# Editing an antibody Fv against an Enterococcaceae ferredoxin

The binder, an antibody Fv, covered a ferredoxin surface where a cysteine-rich loop and exposed hydrophobic side chains lay between acidic residues and a basic helix.

Target sequence: MKCEIIPDRCIACGLCQTIAPEIFDYTDDGLVLFVGEPEATHEFIPESQQDAVIQSAKRCPSHAILYQNS

Starting design: VH: EVKLVESGGGLVAPGGSLKLSCAASGFTFSANPMSWVRQTPEKRLEWVAYILRDPNIKYYPDTVKGRFTISRDNAKNTLYLQMSSLKSEDTAIYYCIRRLLKDSYWGQGTTLTVSS VL: DVLMTQTPLSLPVSLGDQASISCRSSQTDPELLRYFHVEWYLQKPGQSPKLLIYRSSNRASGVPDRFSGSGSGTDFTLKISRVEAEDLGVYYCFQNVEIPFTFGGGTKLEIK

In silico complex, binder last:
């Protein structure tokens, strides 16, 4: 699974980090980033985290999180 | 120091139009989502509009959708609210808001009165 | 739309009392209820609202530790362990989990 984040679409609510704290964190402005890789816009998601990323993408109110099965 | 200064409020007849402005300083304006929230004479708070860092992405509640347009000019550090087809129910103090996760900065507000 | 219902509408207290304010969400989606969160705001007389609590339980910068937030699902609580005169005003809960974003009706904290 490959995940893309789009910080320009983020509303700064923190919901994705609540759902998937091992994958998502936030900037000082509250915008989504990937844990450990704050400048990345794309990451491969380990199998153990794929359900949490799917839920994060589904629940993001502004659709700042996208994923693609590969 | 973060400052948000709203202006452009006034008295408008029903069906009229008005544009509010919010001058922002003390932070990188383009880095944050921005919002308008209004407070009615009954002291209710109502979210009115939200604009993302991508300025083409905007959200409104049904009560104002089609009548209000939020916009931002990142070069001028200014947030706008264009209002049209105004109703007496739109009478409120309008607050400009800088959105962060851990904080939320509100201006002092500008008052719109819609009255005949 | 998610309705946020606050109780009580008015809360008279003596200085030094503990105060407790409730906020209930009308959200019914079981998947979202696990992650639903609220913000709390205080509007002091003559001032704009200021953020006290984000994501239900985290204090914003500069907020005294006598303020605490708790709750999950549909039920959220703001507590003030020892009310001071500067705490008087109207408290609002707010949700930004679902569009349209919505506020509670407010709770006025006042001296009895």
């Amino acid at each position: 699974m490959k995940c893309e984040i789009i910080p320009d679409r983020c509303i700064a609510c923190g919901l994705c980090q609540t759902i998937a704290p091992e994958i998502f964190d936030y900037t000082d402005d509250g915008l989504v980033l990937f844990v450990g890789e704050p400048e990345a816009t794309h990451e491969f998601i380990p199998e153990s985290q794929q359900d949490a990323v799917i839920q994060s993408a589904k629940r993001c109110p502004s659709h700042a999180i996208l994923y693609q099965n590969s | 120091e973060v400052k948000l200064v709203e202006s452009g409020g006034g008295l408008v007849a029903p069906g009229g139009s008005l544009k509010l402005s919010c001058a922002a300083s003390g932070f990188t304006f383009s880095a944050n989502p921005m919002s308008w929230v209004r407070q009615t004479p009954e002291k209710r708070l109502e979210w009115v509009a939200y604009i993302l860092r991508d300025p083409n992405i905007k959200y409104y509640p049904d009560t104002v959708k089609g009548r209000f347009t939020i916009s931002r000019d990142n070069a001028k550090n200014t947030l706008y609210l264009q209002m049209s087809s105004l109703k007496s129910e739109d009478t409120a103090i309008y607050y400009c808001i800088r959105r962060l996760l851990k904080d939320s900065y509100w201006g002092q507000g500008t008052t719109l009165t819609v009255s005949s | 739309d998610v309705l946020m219902t606050q109780t009580p509408l008015s809360l008279p207290v003596s200085l030094g009392d503990q105060a407790s304010i409730s906020c209930r969400s009308s959200q019914t989606d079981p998947e979202l209820l696990r992650y639903f969160h609220v913000e709390w705001y205080l509007q002091k007389p003559g001032q704009s609202p200021k953020l006290l609590i984000y994501r239900s339980s985290n204090r914003a910068s500069g907020v005294p530790d006598r303020f605490s937030g708790s709750g999950s699902g549909t039920d959220f609580t703001l507590k003030i362990s020892r009310v001071e005169a500067e705490d008087l005003g109207v408290y609002y809960c707010f949700q930004n989990v679902e569009i349209p974003f919505t506020f509670g009706g407010g709770t006025k904290l006042e001296i009895k």

Numbering runs sequentially along each chain, not by an antibody scheme. All structures and effects on binding were computed predictions, not measurements.

## Step 1: heavy L101M

Heavy L101M underperformed the starting design in silico. In CDR-H3, leucine had rested against target C13, G14 and Y26. Methionine kept the latter two but lost C13, suggesting that a branched side chain fitted better.

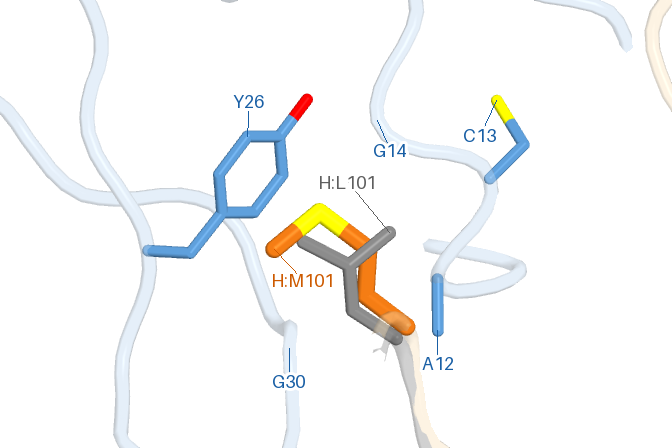
Heavy L101M near target C13, G14 and Y26, with the old side chain gray, the new one orange and target residues blue. The close-ups each come from a single predicted structure, whose polar contacts are dashed; only those that persist from model to model count as bonds in the text.

## Step 2: heavy D54G/R98Y

Heavy D54G/R98Y underperformed badly in silico. D54 in CDR-H2 had made a backbone-to-backbone hydrogen bond with target D8, and R98 in CDR-H3 had grazed target D29. No reliable complex emerged; added loop flexibility or the lost positive charge could have been responsible.

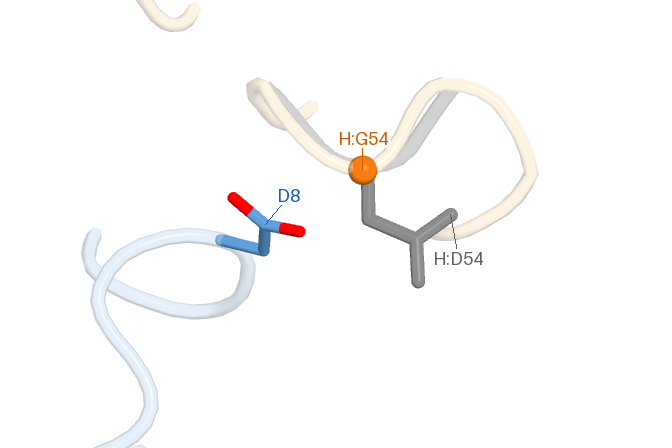
Heavy D54G beside target D8.

## Step 3: light L33A

Light L33A outperformed the starting design in silico and became the working design. Neither side chain at this CDR-L1 position touched the target consistently, so the contacts did not explain the gain.

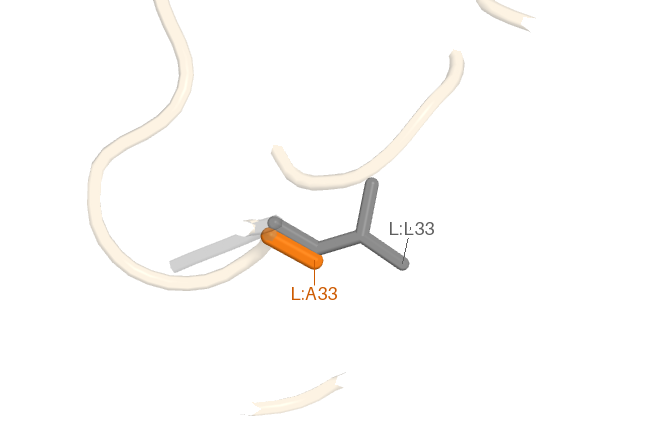
Light L33A, with no target residue near enough to draw.

## Step 4: heavy R98Y, light Y35D/I99T

This combination greatly underperformed the working design in silico. Heavy R98 had by now formed a salt bridge with target D29, light Y35 (CDR-L1) lay against target T18 and I19, and light I99 (CDR-L3) met target P61. Removing the charge pair and making both light positions more polar left no dependable binding geometry.

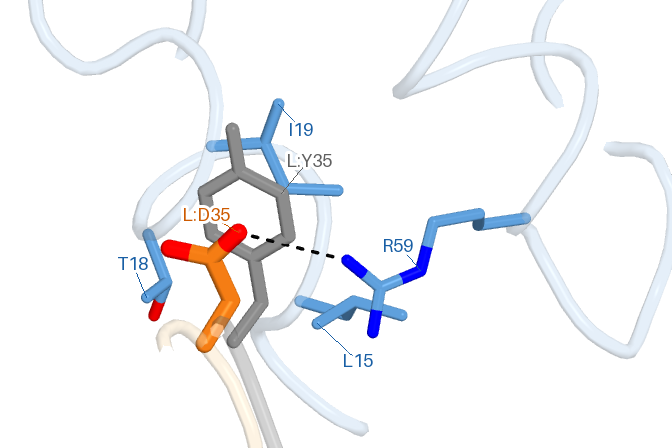
Light Y35D near target L15, T18, I19 and R59.

## Step 5: heavy D54R, light Y35M

In silico, the pair underperformed by a wide margin, and its placement was uncertain. It reversed the charge beside target D8 and removed the ring covering target T18 and I19. Offering arginine to an acidic neighbor did not suffice, though either edit could have caused the loss.

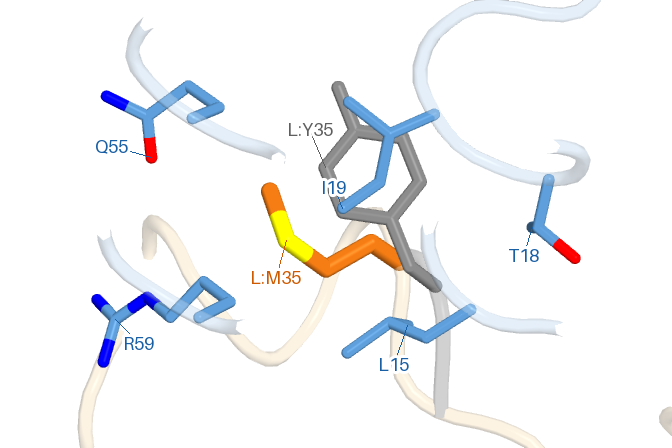
Light Y35M near target T18 and I19.

## Step 6: heavy Y59T/L101D, light Y35K

Together these edits severely underperformed in silico, without a trustworthy model of the complex. Heavy Y59 in CDR-H2 had leaned on target S62. Heavy L101 and light Y35 had covered largely uncharged patches, where burying new charges was plausibly costly.

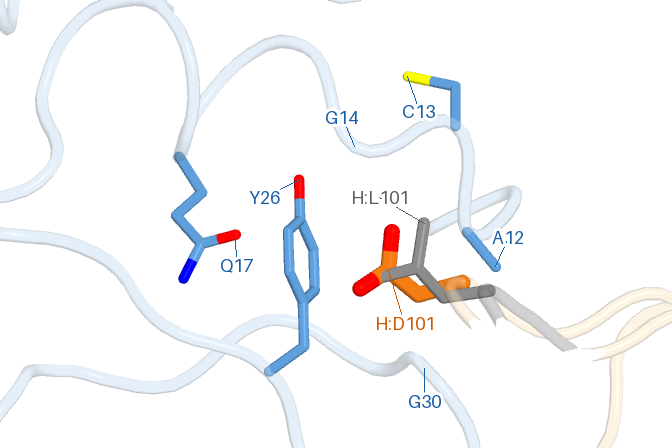
Heavy L101D near target C13, G14 and Y26.

## Step 7: heavy A31S/R53L, light L32F

This set outperformed the working design in silico and replaced it. Heavy L53 in CDR-H2 gave up arginine's salt bridge to target D8 but gained a backbone hydrogen bond there, still touching target L31. Light F32 in CDR-L1 kept leucine's contact with target R59 and also reached target L15. Heavy S31 in CDR-H1, like alanine, only brushed the target.

Nearby, light H37 gained a hydrogen bond to the target C13 backbone. Better hydrophobic fit may have helped, but no edit was tested alone.

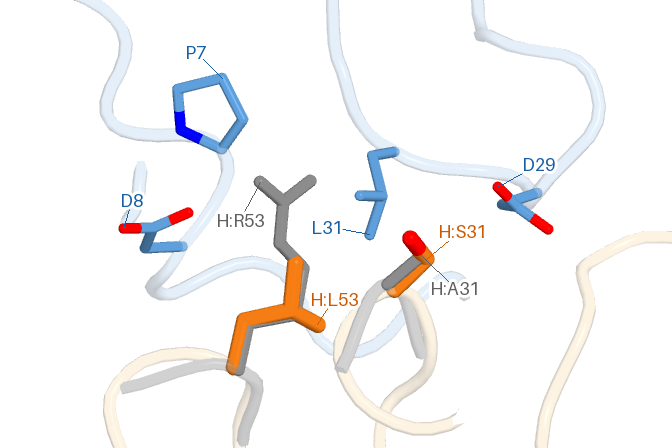
Heavy R53L and A31S near target D8, D29 and L31.

## Step 8: heavy Y50N/L52F

Heavy Y50N/L52F underperformed markedly in silico. In CDR-H2, Y50 had covered target I11 and hydrogen-bonded to its backbone, whereas asparagine scarcely reached it. F52 kept I11 but traded target R9 for S62. Heavy N32 also lost its hydrogen bond to target D29, suggesting that disturbing the fit around I11 unsettled neighboring loops.

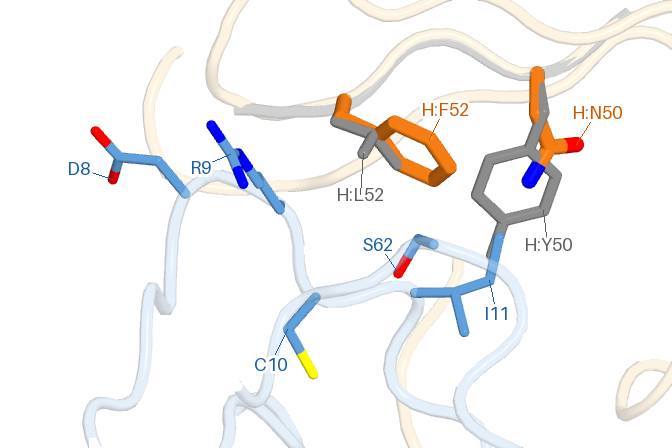
Heavy L52F and Y50N around target R9, I11 and S62.

## Step 9: light F32Y/Y35V

Light F32Y/Y35V underperformed the working design in silico. Y32 stayed against target R59 but left target L15, which V35 picked up while retaining target T18 and I19. Light H37 and R55 both lost target G14. The smaller valine may have filled this space less well.

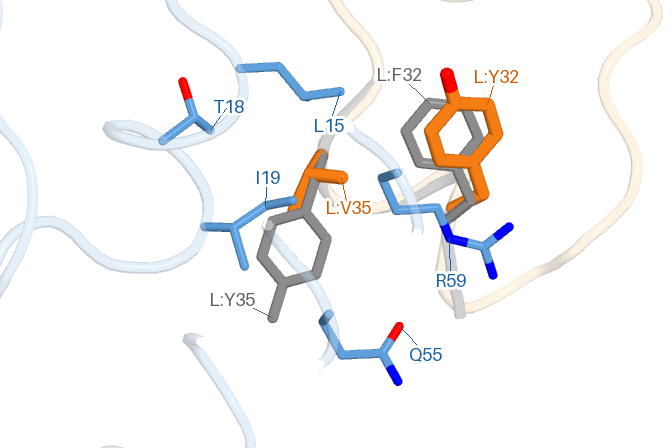
Light Y35V and F32Y near target L15, T18, I19 and R59.

## Step 10: heavy P33G/L53R

With heavy P33G/L53R, the design underperformed sharply in silico. P33 in CDR-H1 had nestled against target I11 and L31; glycine made no lasting contact. R53 restored the salt bridge to target D8, but heavy positions 53 and 54 both lost their backbone bonds to it. Since arginine had been tolerated earlier, losing proline's rigid, nonpolar ring was the likelier main cause.

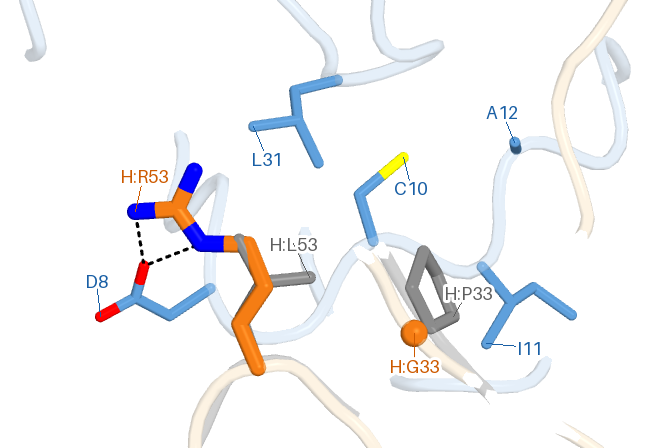
Heavy L53R and P33G near target D8, I11 and L31.

## Step 11: heavy L101Y

Heavy L101Y alone greatly underperformed in silico. Tyrosine kept target Y26 and reached target G14 and G30 but, like methionine, lost C13. Heavy D54 also lost its packing against target D8. The ring was probably too bulky for the spot leucine filled.

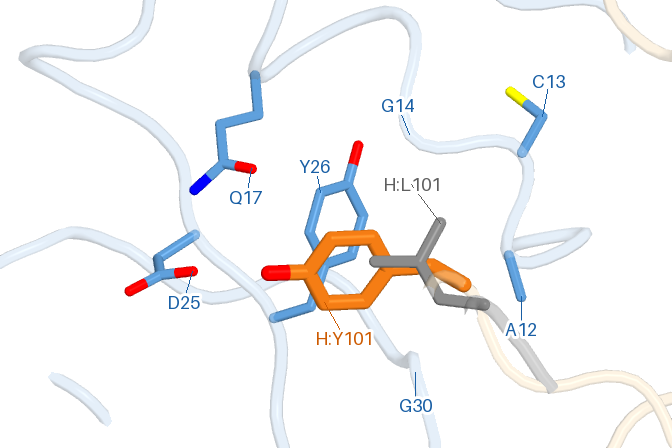
Heavy L101Y among target C13, G14, Y26 and G30.

## Step 12: heavy L52Y/R99Q/L100I

The triple edit underperformed drastically in silico and yielded no credible arrangement. L52 had lain against target R9 and I11, while in CDR-H3, L100 had contacted target D29 and R99 had skimmed it. As in step 8, an aromatic at heavy 52 accompanied a large loss, though neither step isolated it.

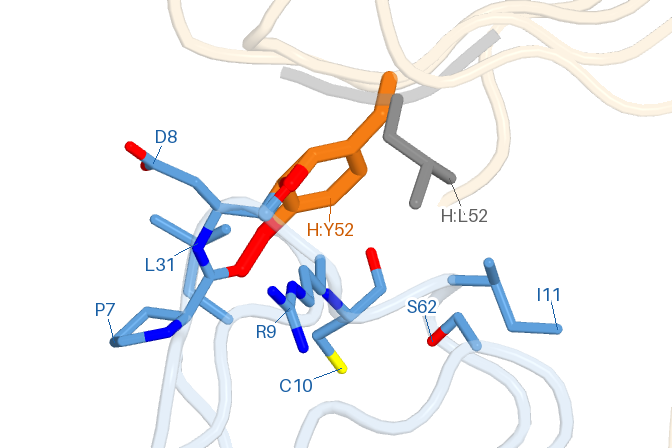
Heavy L52Y near target R9 and I11.

## Step 13: light F32Y

Light F32Y roughly matched the working design in silico and was not kept. Tyrosine lost target L15 but gained a backbone hydrogen bond with target R59, while light D29 lost its salt bridge to that arginine. This apparently even trade pointed to Y35V, alone or in combination, as the liability in step 9.

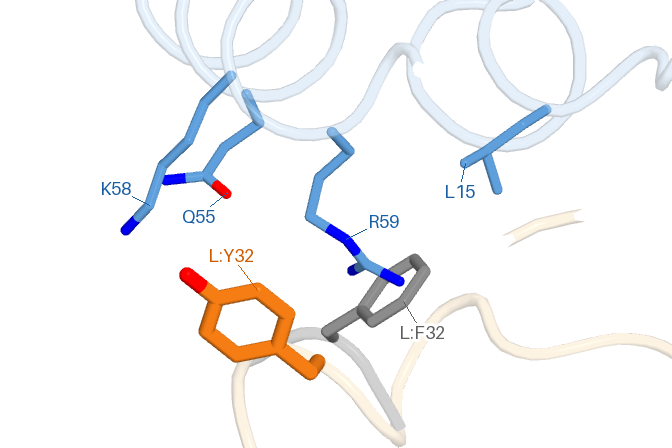
Light F32Y near target L15 and R59.

## Step 14: light D29Y/E31Y/F32E

These CDR-L1 edits underperformed in silico. Y29 replaced a salt bridge to target R59 with a hydrogen bond and packing. E31 had only grazed target Q55 and R59, and neither Y31 nor E32 held a stable contact. Losing phenylalanine's cover of target L15 and R59 plausibly contributed.

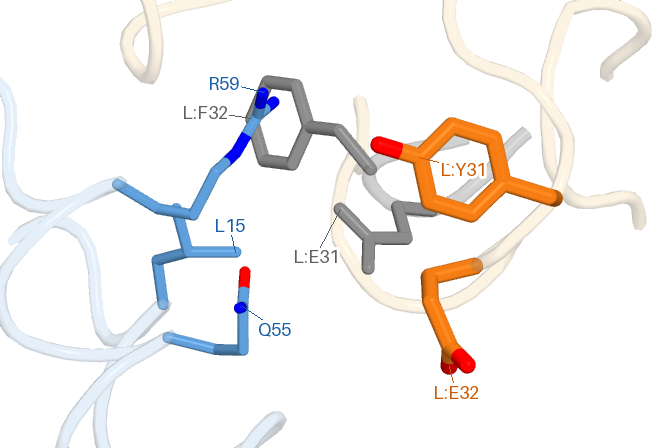
Light E31Y and F32E near target L15, Q55 and R59.

## Step 15: heavy Y50I, light H37Q

This pair outperformed the working design in silico and was adopted. Heavy I50 gave up the hydrogen bond to target I11 but, unlike asparagine, stayed packed against it. Light Q37 in CDR-L1 preserved the bond to the target C13 backbone and shifted from target G14 to L15. Light R55 in CDR-L2 gained a hydrogen bond to target T18, while light D29 lost its salt bridge. The two edits' contributions could not be separated.

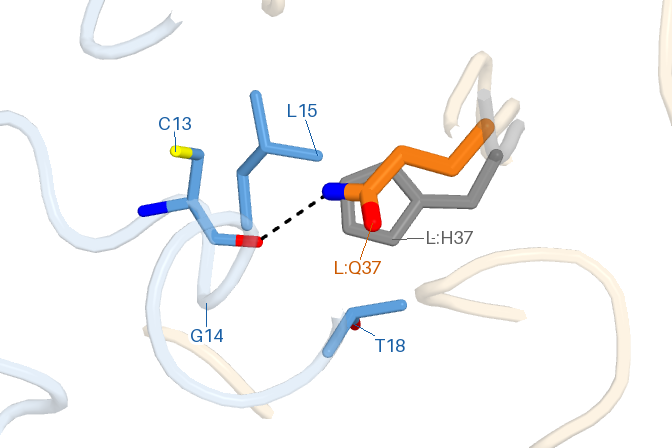
Light H37Q near target C13, G14, L15 and T18.

## The final design

The best design carried heavy A31S/Y50I/R53L and light L32F/L33A/H37Q. It far outperformed the start in silico, with a confidently predicted interface.

Final sequence: VH: EVKLVESGGGLVAPGGSLKLSCAASGFTFSSNPMSWVRQTPEKRLEWVAIILLDPNIKYYPDTVKGRFTISRDNAKNTLYLQMSSLKSEDTAIYYCIRRLLKDSYWGQGTTLTVSS VL: DVLMTQTPLSLPVSLGDQASISCRSSQTDPEFARYFQVEWYLQKPGQSPKLLIYRSSNRASGVPDRFSGSGSGTDFTLKISRVEAEDLGVYYCFQNVEIPFTFGGGTKLEIK

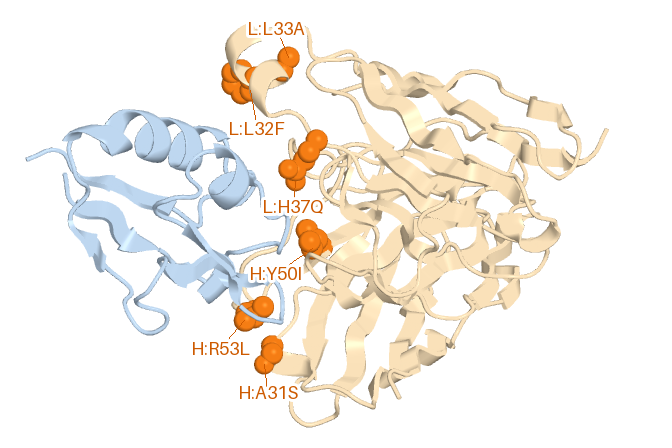
The final complex, with the target pale blue, the binder pale orange and side chains differing from the start as orange spheres.

## What this target wants from a binder

The predictions favored nonpolar cover for target I11, from heavy P33, I50 and L52 and light F101, and leucine at heavy 101 against target C13 and Y26. Target D8 was held through the backbones of heavy L53 and D54, while target D29 took polar partners, heavy N32 and R98.

On the light chain, the models favored an aromatic at 32 against target R59, tyrosine at 35 over target I19, and hydrogen bonders at 37 and 55 for target C13, G14, Q17 and T18. Light E31 supplied a charge partner for target K58.

The predictions argued against methionine or tyrosine at heavy 101. Less certainly, because these edits came in groups, they disfavored aromatics at heavy 52, charges at heavy 101 or light 35, and replacing heavy P33, D54 or R98.